The target is a helix-turn-helix transcriptional regulator from a Chloroflexota bacterium.

Target sequence: MGSACYEASSCKPRSGGTPVGPGSRPAAPSEALTSSALSPSAGVAVGSLTPREIEVLVLVARGLTTPEIAAELVISRRTVHAHLRSIYPKLGVTSRVGATRYAVLHGLV

Starting minibinder sequence: MPKLKRLERRLKKAVKRNGLTRAQVEDMMEDGVFELAMQMGLPDESGFSKAEKKFLKEMKKDLFALAN

A model of the two together, with the target as the first chain:
């Protein structure tokens, strides 16, 4: 089974000669039986969060306090709160309990 | 001020239950105040009224008295 992780080698198209396979396939719609497409409920899509905001949300859902999140991401507590001010309305929640529930329901943790 | 009283009860219970230090109380209160402001539709803690700010100040004092 040595051919596992294909995509690692040539994700990037080169000067336009390499159509093949790796990374050319979008997320499969059906086994998306998963999440992002199916869980719009809270009125906002996870796709509206930046990657940084997702990182912060995951840490909140894992139970980290604001100072712990700040230390993990090497930012100030004020910056963590700024992220949460952006995140919470996008999720339609007002508390870490609501944010945690959202993250669990949508498979982010 | 029912939302502020609810926050007070929750935080006092947490401090007593876990034996939090003053530093931990300060961090927990900062988070709780932030979330309360979001629940009330305020941009940040500066949006609280004078009475609400006084309540929060007294709550902080009470929590510090409960802290280890």
């Amino acid at each position: 089974m040595g051919s596992a992780c294909y995509e690692a080698s040539s994700c990037k198209p080169r000067s336009g000669g390499t159509p093949v396979g790796p990374g050319s396939r979008p997320a499969a719609p059906s086994e998306a039986l998963t999440s992002s497409a199916l869980s719009p409920s809270a009125g906002v899509a996870v796709g509206s969060l930046t990657p940084r905001e997702i990182e912060v949300l995951v840490l909140v859902a894992r139970g980290l306090t604001t100072p712990e999140i700040a230390a993990e991401l090497v930012i100030s507590r004020r910056t963590v709160h700024a992220h949460l001010r952006s995140i919470y309305p996008k999720l339609g929640v007002t508390s870490r309990v609501g944010a945690t529930r959202y993250a669990v329901l949508h498979g982010l943790v | 001020m029912p939302k502020l009283k609810r926050l007070e009860r929750r935080l006092k219970k947490a401090v007593k239950r876990n034996g939090l230090t003053r530093a931990q109380v300060e961090d927990m209160m900062e988070d709780g105040v932030f979330e309360l402001a979001m629940q009330m539709g305020l941009p940040d803690e500066s949006g609280f009224s004078k009475a609400e700010k006084k309540f929060l100040k007294e709550m902080k004092k009470d929590l510090f008295a409960l802290a280890n």

All structures and binding outcomes here are computed predictions, and none has been measured.

Q: What does D27A/Q39N, in helix 2 of the starting binder, do?

A: It is predicted to boost binding greatly, and the variant becomes the incumbent, the best design so far. The start has no reliable modelled pose. Now binder Ala27 rests against target Thr65 and Pro67, while Asn39 touches target Thr94 and hydrogen-bonds to its backbone. A small, uncharged residue may suit the Thr65 and Pro67 surface better than aspartate, but neither mutation is tested alone.

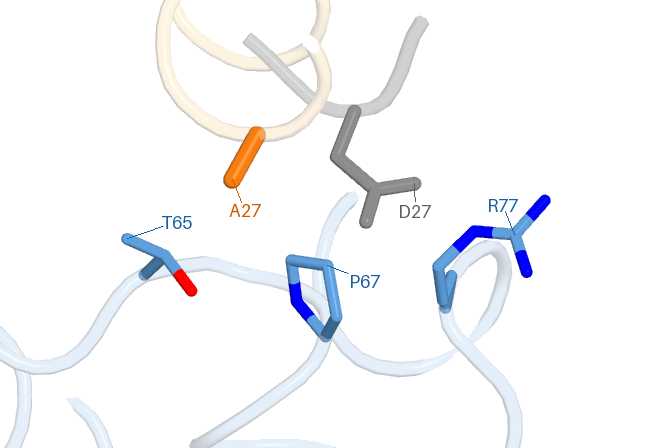
D27A beside target Thr65, Pro67 and Arg77, with the old side chain gray, the new one orange and target residues blue. In every panel, a dashed line is a polar contact in that particular model; the text goes by what most predictions agree on, which may be fewer bonds.

Q: How does E30W/D31L/F34Q/E35Q, all in helix 2, fare?

A: It is computed to be strongly unfavorable, with no dependable pose. In the incumbent, binder Glu30 and Asp31 form salt bridges with target Arg77 and Arg96, respectively. Binder Phe34 lies against target His81, Leu84 and Arg85, and Glu35 hydrogen-bonds to the backbone of target Arg96. Removing these acids and the aromatic ring probably sacrifices both charge pairing and packing.

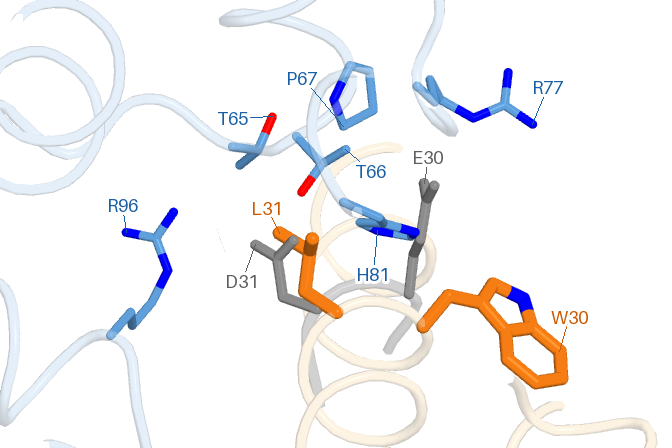
E30W and D31L overlaid on the incumbent's pose, near target Thr66, Arg77, His81 and Arg96.

Q: What follows from A27V/D31F/M38F/L42M, in helix 2 and the next loop?

A: The predicted effect is sharply negative, and the binder's placement becomes uncertain. Phenylalanine cannot reproduce binder Asp31's hydrogen bond to target Thr66 or its salt bridge with Arg96. Branching at binder position 27, or a rigid ring where Met38 meets target Arg85 and Tyr88, may also fit poorly.

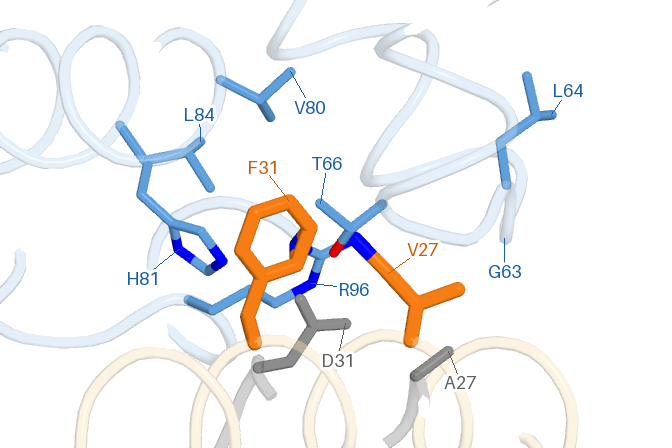
D31F and A27V with target residues including Thr66, His81, Leu84 and Arg96.

Q: Does E30K/E35R/L42R/P43N, in the same helix and loop, change the prediction?

A: The variant is expected to be a far weaker binder and has no credible pose. It brings positive charges toward target Arg77, Arg85 and Arg96, so repulsion is plausible. It also alters binder Leu42 and Pro43, whose backbones hydrogen-bond to target Arg85.

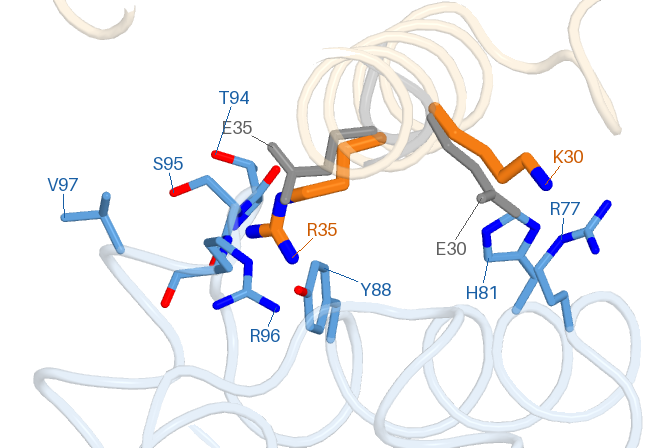
E35R and E30K overlaid on the incumbent's pose, near target Arg77, His81, Ser95 and Arg96.

Q: What about E35Q by itself?

A: It is predicted to diminish binding severely, leaving no reliable pose. Binder Glu35 sits against target Ser95 and hydrogen-bonds to the backbone of Arg96. Glutamine has almost the same shape but is neutral, suggesting that negative charge matters here. A carboxylate is a particularly good acceptor for a backbone NH.

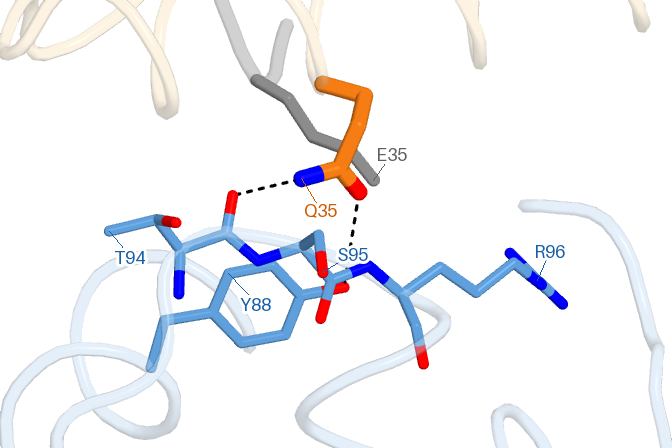
E35Q among target Tyr88, Thr94, Ser95 and Arg96.

Q: And E35D at the same position?

A: It is computed to be favorable and is carried forward. Binder Asp35 keeps the contacts with target Ser95 and the Arg96 backbone and adds a hydrogen bond to Tyr88. Binder Asp31 now also packs against target Arg96, and Phe34 against target Tyr88, although the hydrogen bonds from binder Asn39 and Leu42 disappear. The shorter acid may let the helix settle closer while retaining its charge.

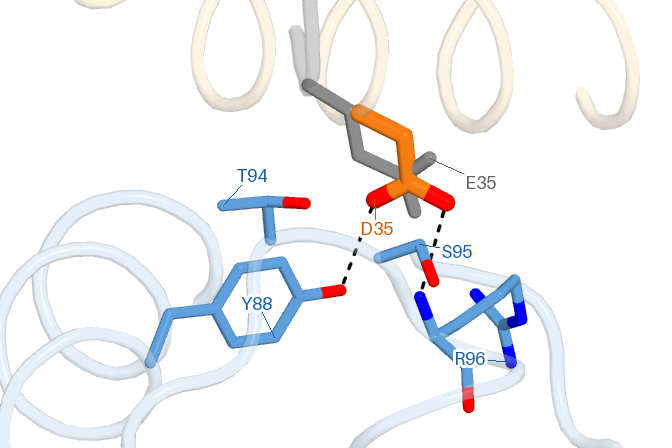
E35D among target Tyr88, Thr94, Ser95 and Arg96.

Q: How does D31S/F34H/M38V/P43Y, spanning helix 2 and the loop, compare?

A: The predicted effect is strongly negative, and no pose can be trusted. Serine cannot make binder Asp31's salt bridge with target Arg96. Histidine is more polar than binder Phe34, which covers target Leu84 and Tyr88, and valine has less reach than Met38. Any of these, or losing the loop's proline, could contribute.

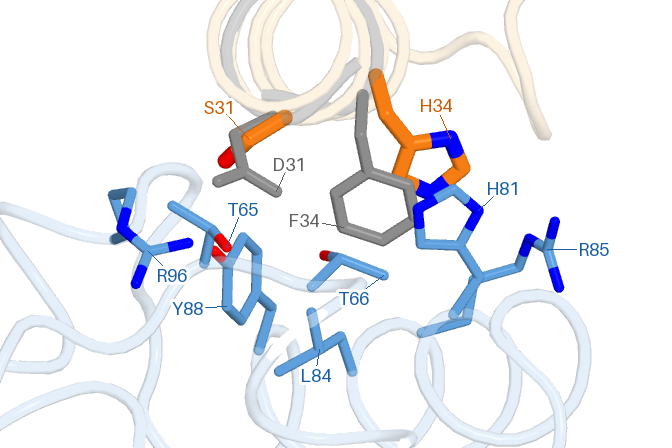
F34H and D31S overlaid on the incumbent's pose, near target Thr66, Leu84, Tyr88 and Arg96.

Q: What does D44S do in the binder's loop?

A: It is computed to be about neutral, so the incumbent stays. Both aspartate and serine only graze target Arg85, which suggests that this peripheral charge contributes little.

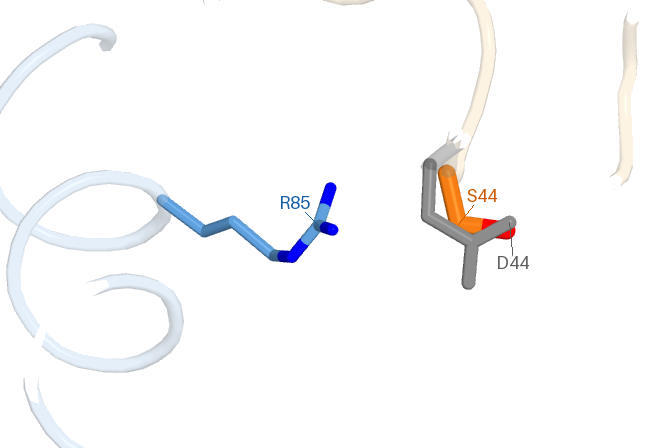
D44S near target Arg85.

Q: What comes of N18M/M28R/A37S/G47A, spread over helices 1 and 2 and the loop?

A: This variant is expected to be a stronger binder and becomes the incumbent. None of these binder positions touches the target consistently, before or after, so contacts do not explain the gain.

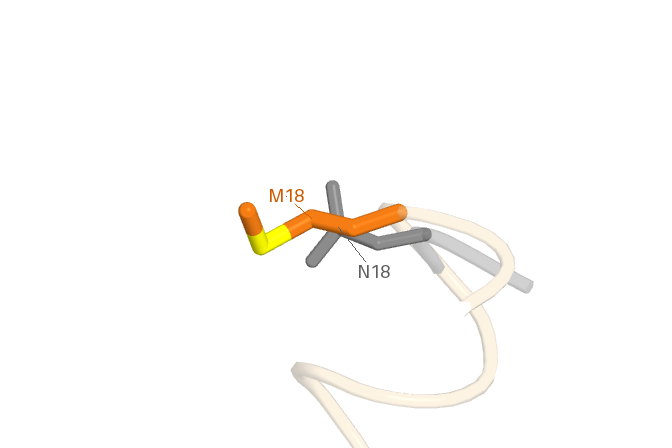
N18M, with no target residue close enough to be drawn.

Q: What happens with D35Y in helix 2?

A: It is predicted to diminish binding substantially. Binder Tyr35 packs against target Tyr88 and Arg96 but loses aspartate's hydrogen bonds to them. Binder Glu30 also loses contact with target Thr66 and His81, and hydrogen bonds gained from binder Ser37 and Leu42 to target Arg85 do not compensate. The bulky, neutral ring probably shifts the helix as well as removing a polar anchor.

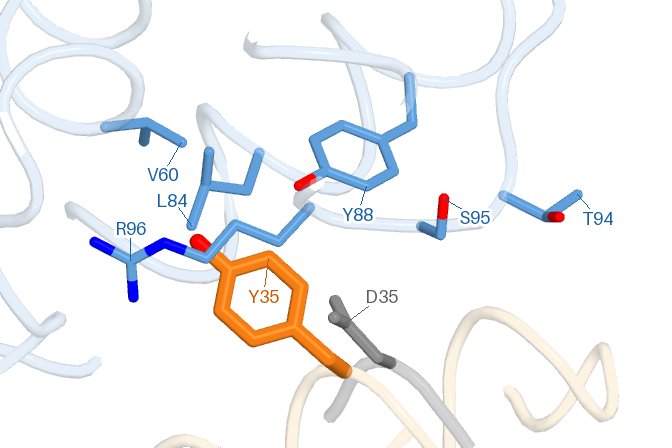
D35Y among target residues including Tyr88, Ser95 and Arg96.

Q: How does the helix 2 pair A27I/F34Q fare?

A: It is computed to be highly unfavorable, with no convincing pose. Isoleucine may crowd target Thr65 and Pro67, where binder Ala27 fits, and glutamine lacks the broad nonpolar face that Phe34 presents to the target. Their separate effects are unknown.

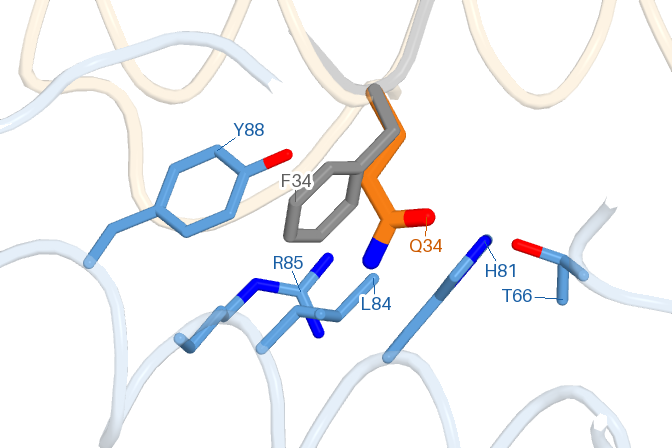
F34Q overlaid on the incumbent's pose, near target His81, Leu84, Arg85 and Tyr88.

Q: What is the effect of D44T in the loop?

A: Predicted binding is essentially unchanged, and the mutation is not kept. Threonine, like aspartate, merely brushes target Arg85. Binder Ser37 and the Leu42 backbone gain hydrogen bonds to that arginine, so added contacts need not improve a prediction.

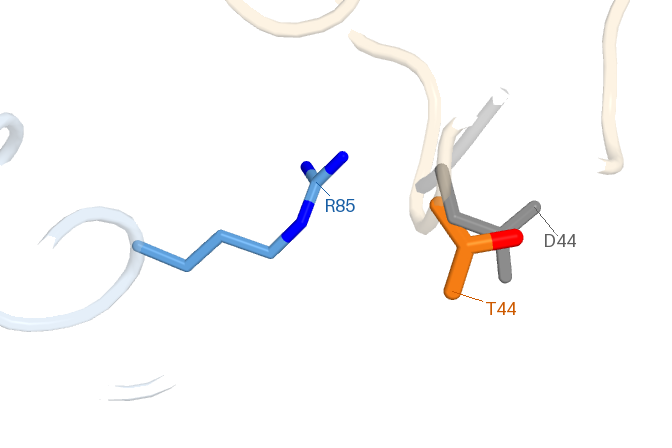
D44T near target Arg85.

Q: What does F34I do alone?

A: The variant is expected to be a much weaker binder, and its pose is unresolved. Binder Phe34 spans target His81, Leu84, Arg85 and Tyr88. Isoleucine is also hydrophobic, but smaller and branched, so this patch appears to need the size and flat shape of the phenyl ring.

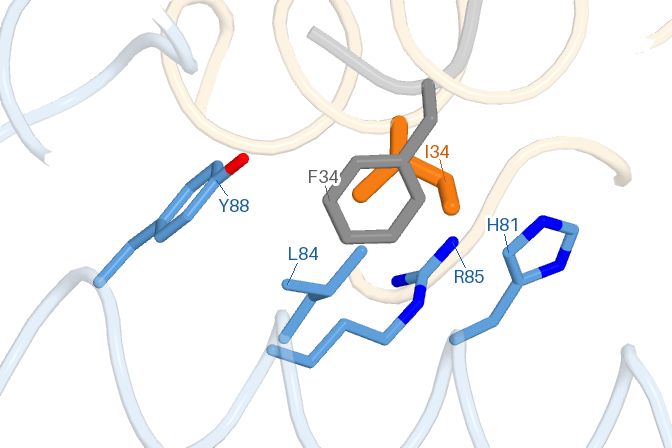
F34I among target His81, Leu84, Arg85 and Tyr88.

Q: How does A27L/D31E/F34L/D44T, in helix 2 and the loop, compare?

A: The predicted effect is heavily negative, without a reliable pose. D44T was neutral alone, which points toward the helix mutations. Binder position 27 grows and position 34 loses its ring. Glutamate keeps Asp31's charge, but its extra length may spoil the hydrogen bonds to target Thr66 and its backbone.

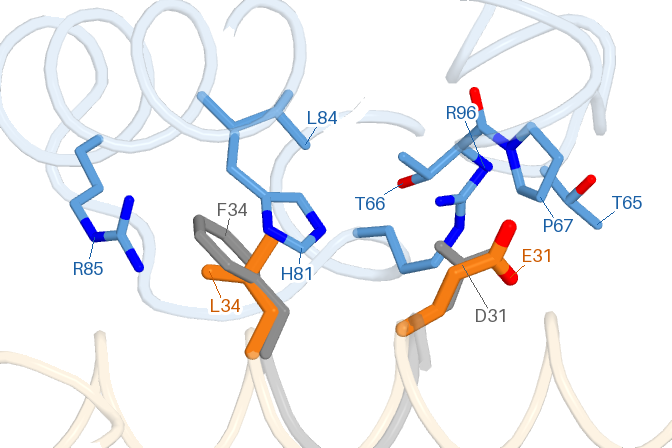
D31E and F34L overlaid on the incumbent's pose, near target Thr66, His81, Leu84 and Arg96.

Q: What results from E30Y/F34H/D35A/M38Q, along helix 2?

A: It is predicted to diminish binding greatly, and no clear pose emerges. The binder gives up the Glu30 carboxylate that pairs with target Arg77 and the Asp35 carboxylate that bonds to target Tyr88 and Arg96. Phe34 and Met38, the latter lying against target Arg85, Tyr88 and Pro89, both become more polar. Several anchors probably weaken together.

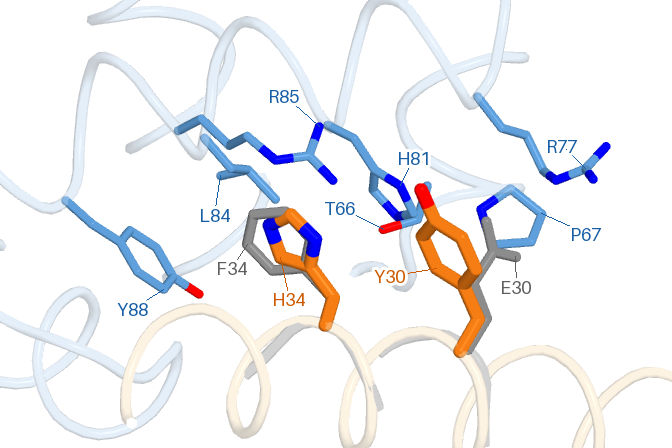
E30Y and F34H overlaid on the incumbent's pose, near target Arg77, His81, Leu84 and Tyr88.

Q: What does A14E/N39Q/D44S/A51R, across three helices and the loop, do?

A: It is computed to be favorable and becomes the incumbent. Binder Asn39 has only fleeting contact with target Thr94, whereas the longer Gln39, the starting residue, packs against it and hydrogen-bonds to its backbone. Binder Ser37 and Leu42 gain hydrogen bonds to target Arg85, Ser44 still only grazes it, and positions 14 and 51 make no steady contact. Gln39 is a plausible contributor, though it is not isolated. Its return also hints that D27A drove the first trial's gain.

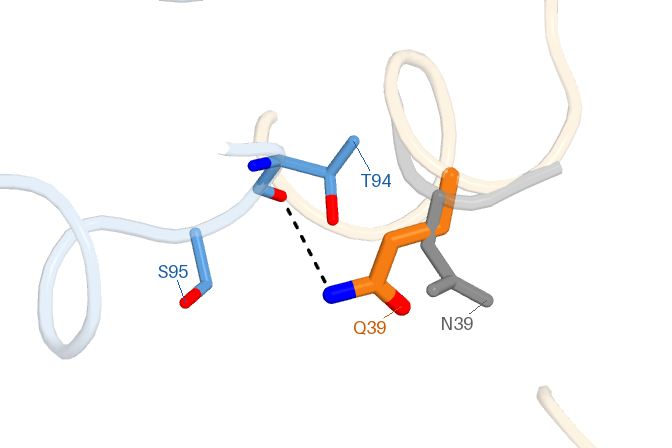
N39Q beside target Thr94 and Ser95.

This design is the overall best, with a confidently modelled interface and far stronger predicted binding than the start. It carries A14E/N18M/D27A/M28R/E35D/A37S/D44S/G47A/A51R.

Final sequence: MPKLKRLERRLKKEVKRMGLTRAQVEARMEDGVFDLSMQMGLPSESAFSKREKKFLKEMKKDLFALAN

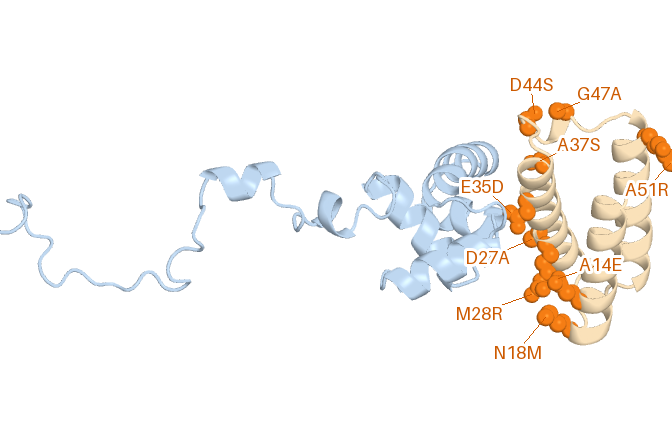
The final complex, with the target pale blue, the binder pale orange and side chains that differ from the start as orange spheres.

The predictions favor a binder helix with acids arranged around a nonpolar center. The best evidence, from single mutations, supports Phe34 against target His81, Leu84, Arg85 and Tyr88, and a short acid, Asp35, bonded to target Tyr88 and the Arg96 backbone. Grouped mutations suggest keeping binder Glu30 for target Arg77, Asp31 for target Thr66 and Arg96, a small Ala27 beside target Thr65 and Pro67, and a flexible Met38 over target Tyr88 and Pro89.

At the edges of the final model, binder Gln39 reaches target Thr94, while binder Ser37, Glu45 and the backbones of Leu42 and Pro43 engage target Arg85. Binder position 44 tolerates aspartate, serine or threonine. The predictions argue against neutralizing or reversing the helix's interface acids, replacing the phenyl ring at 34, or adding bulk at 27 or 35.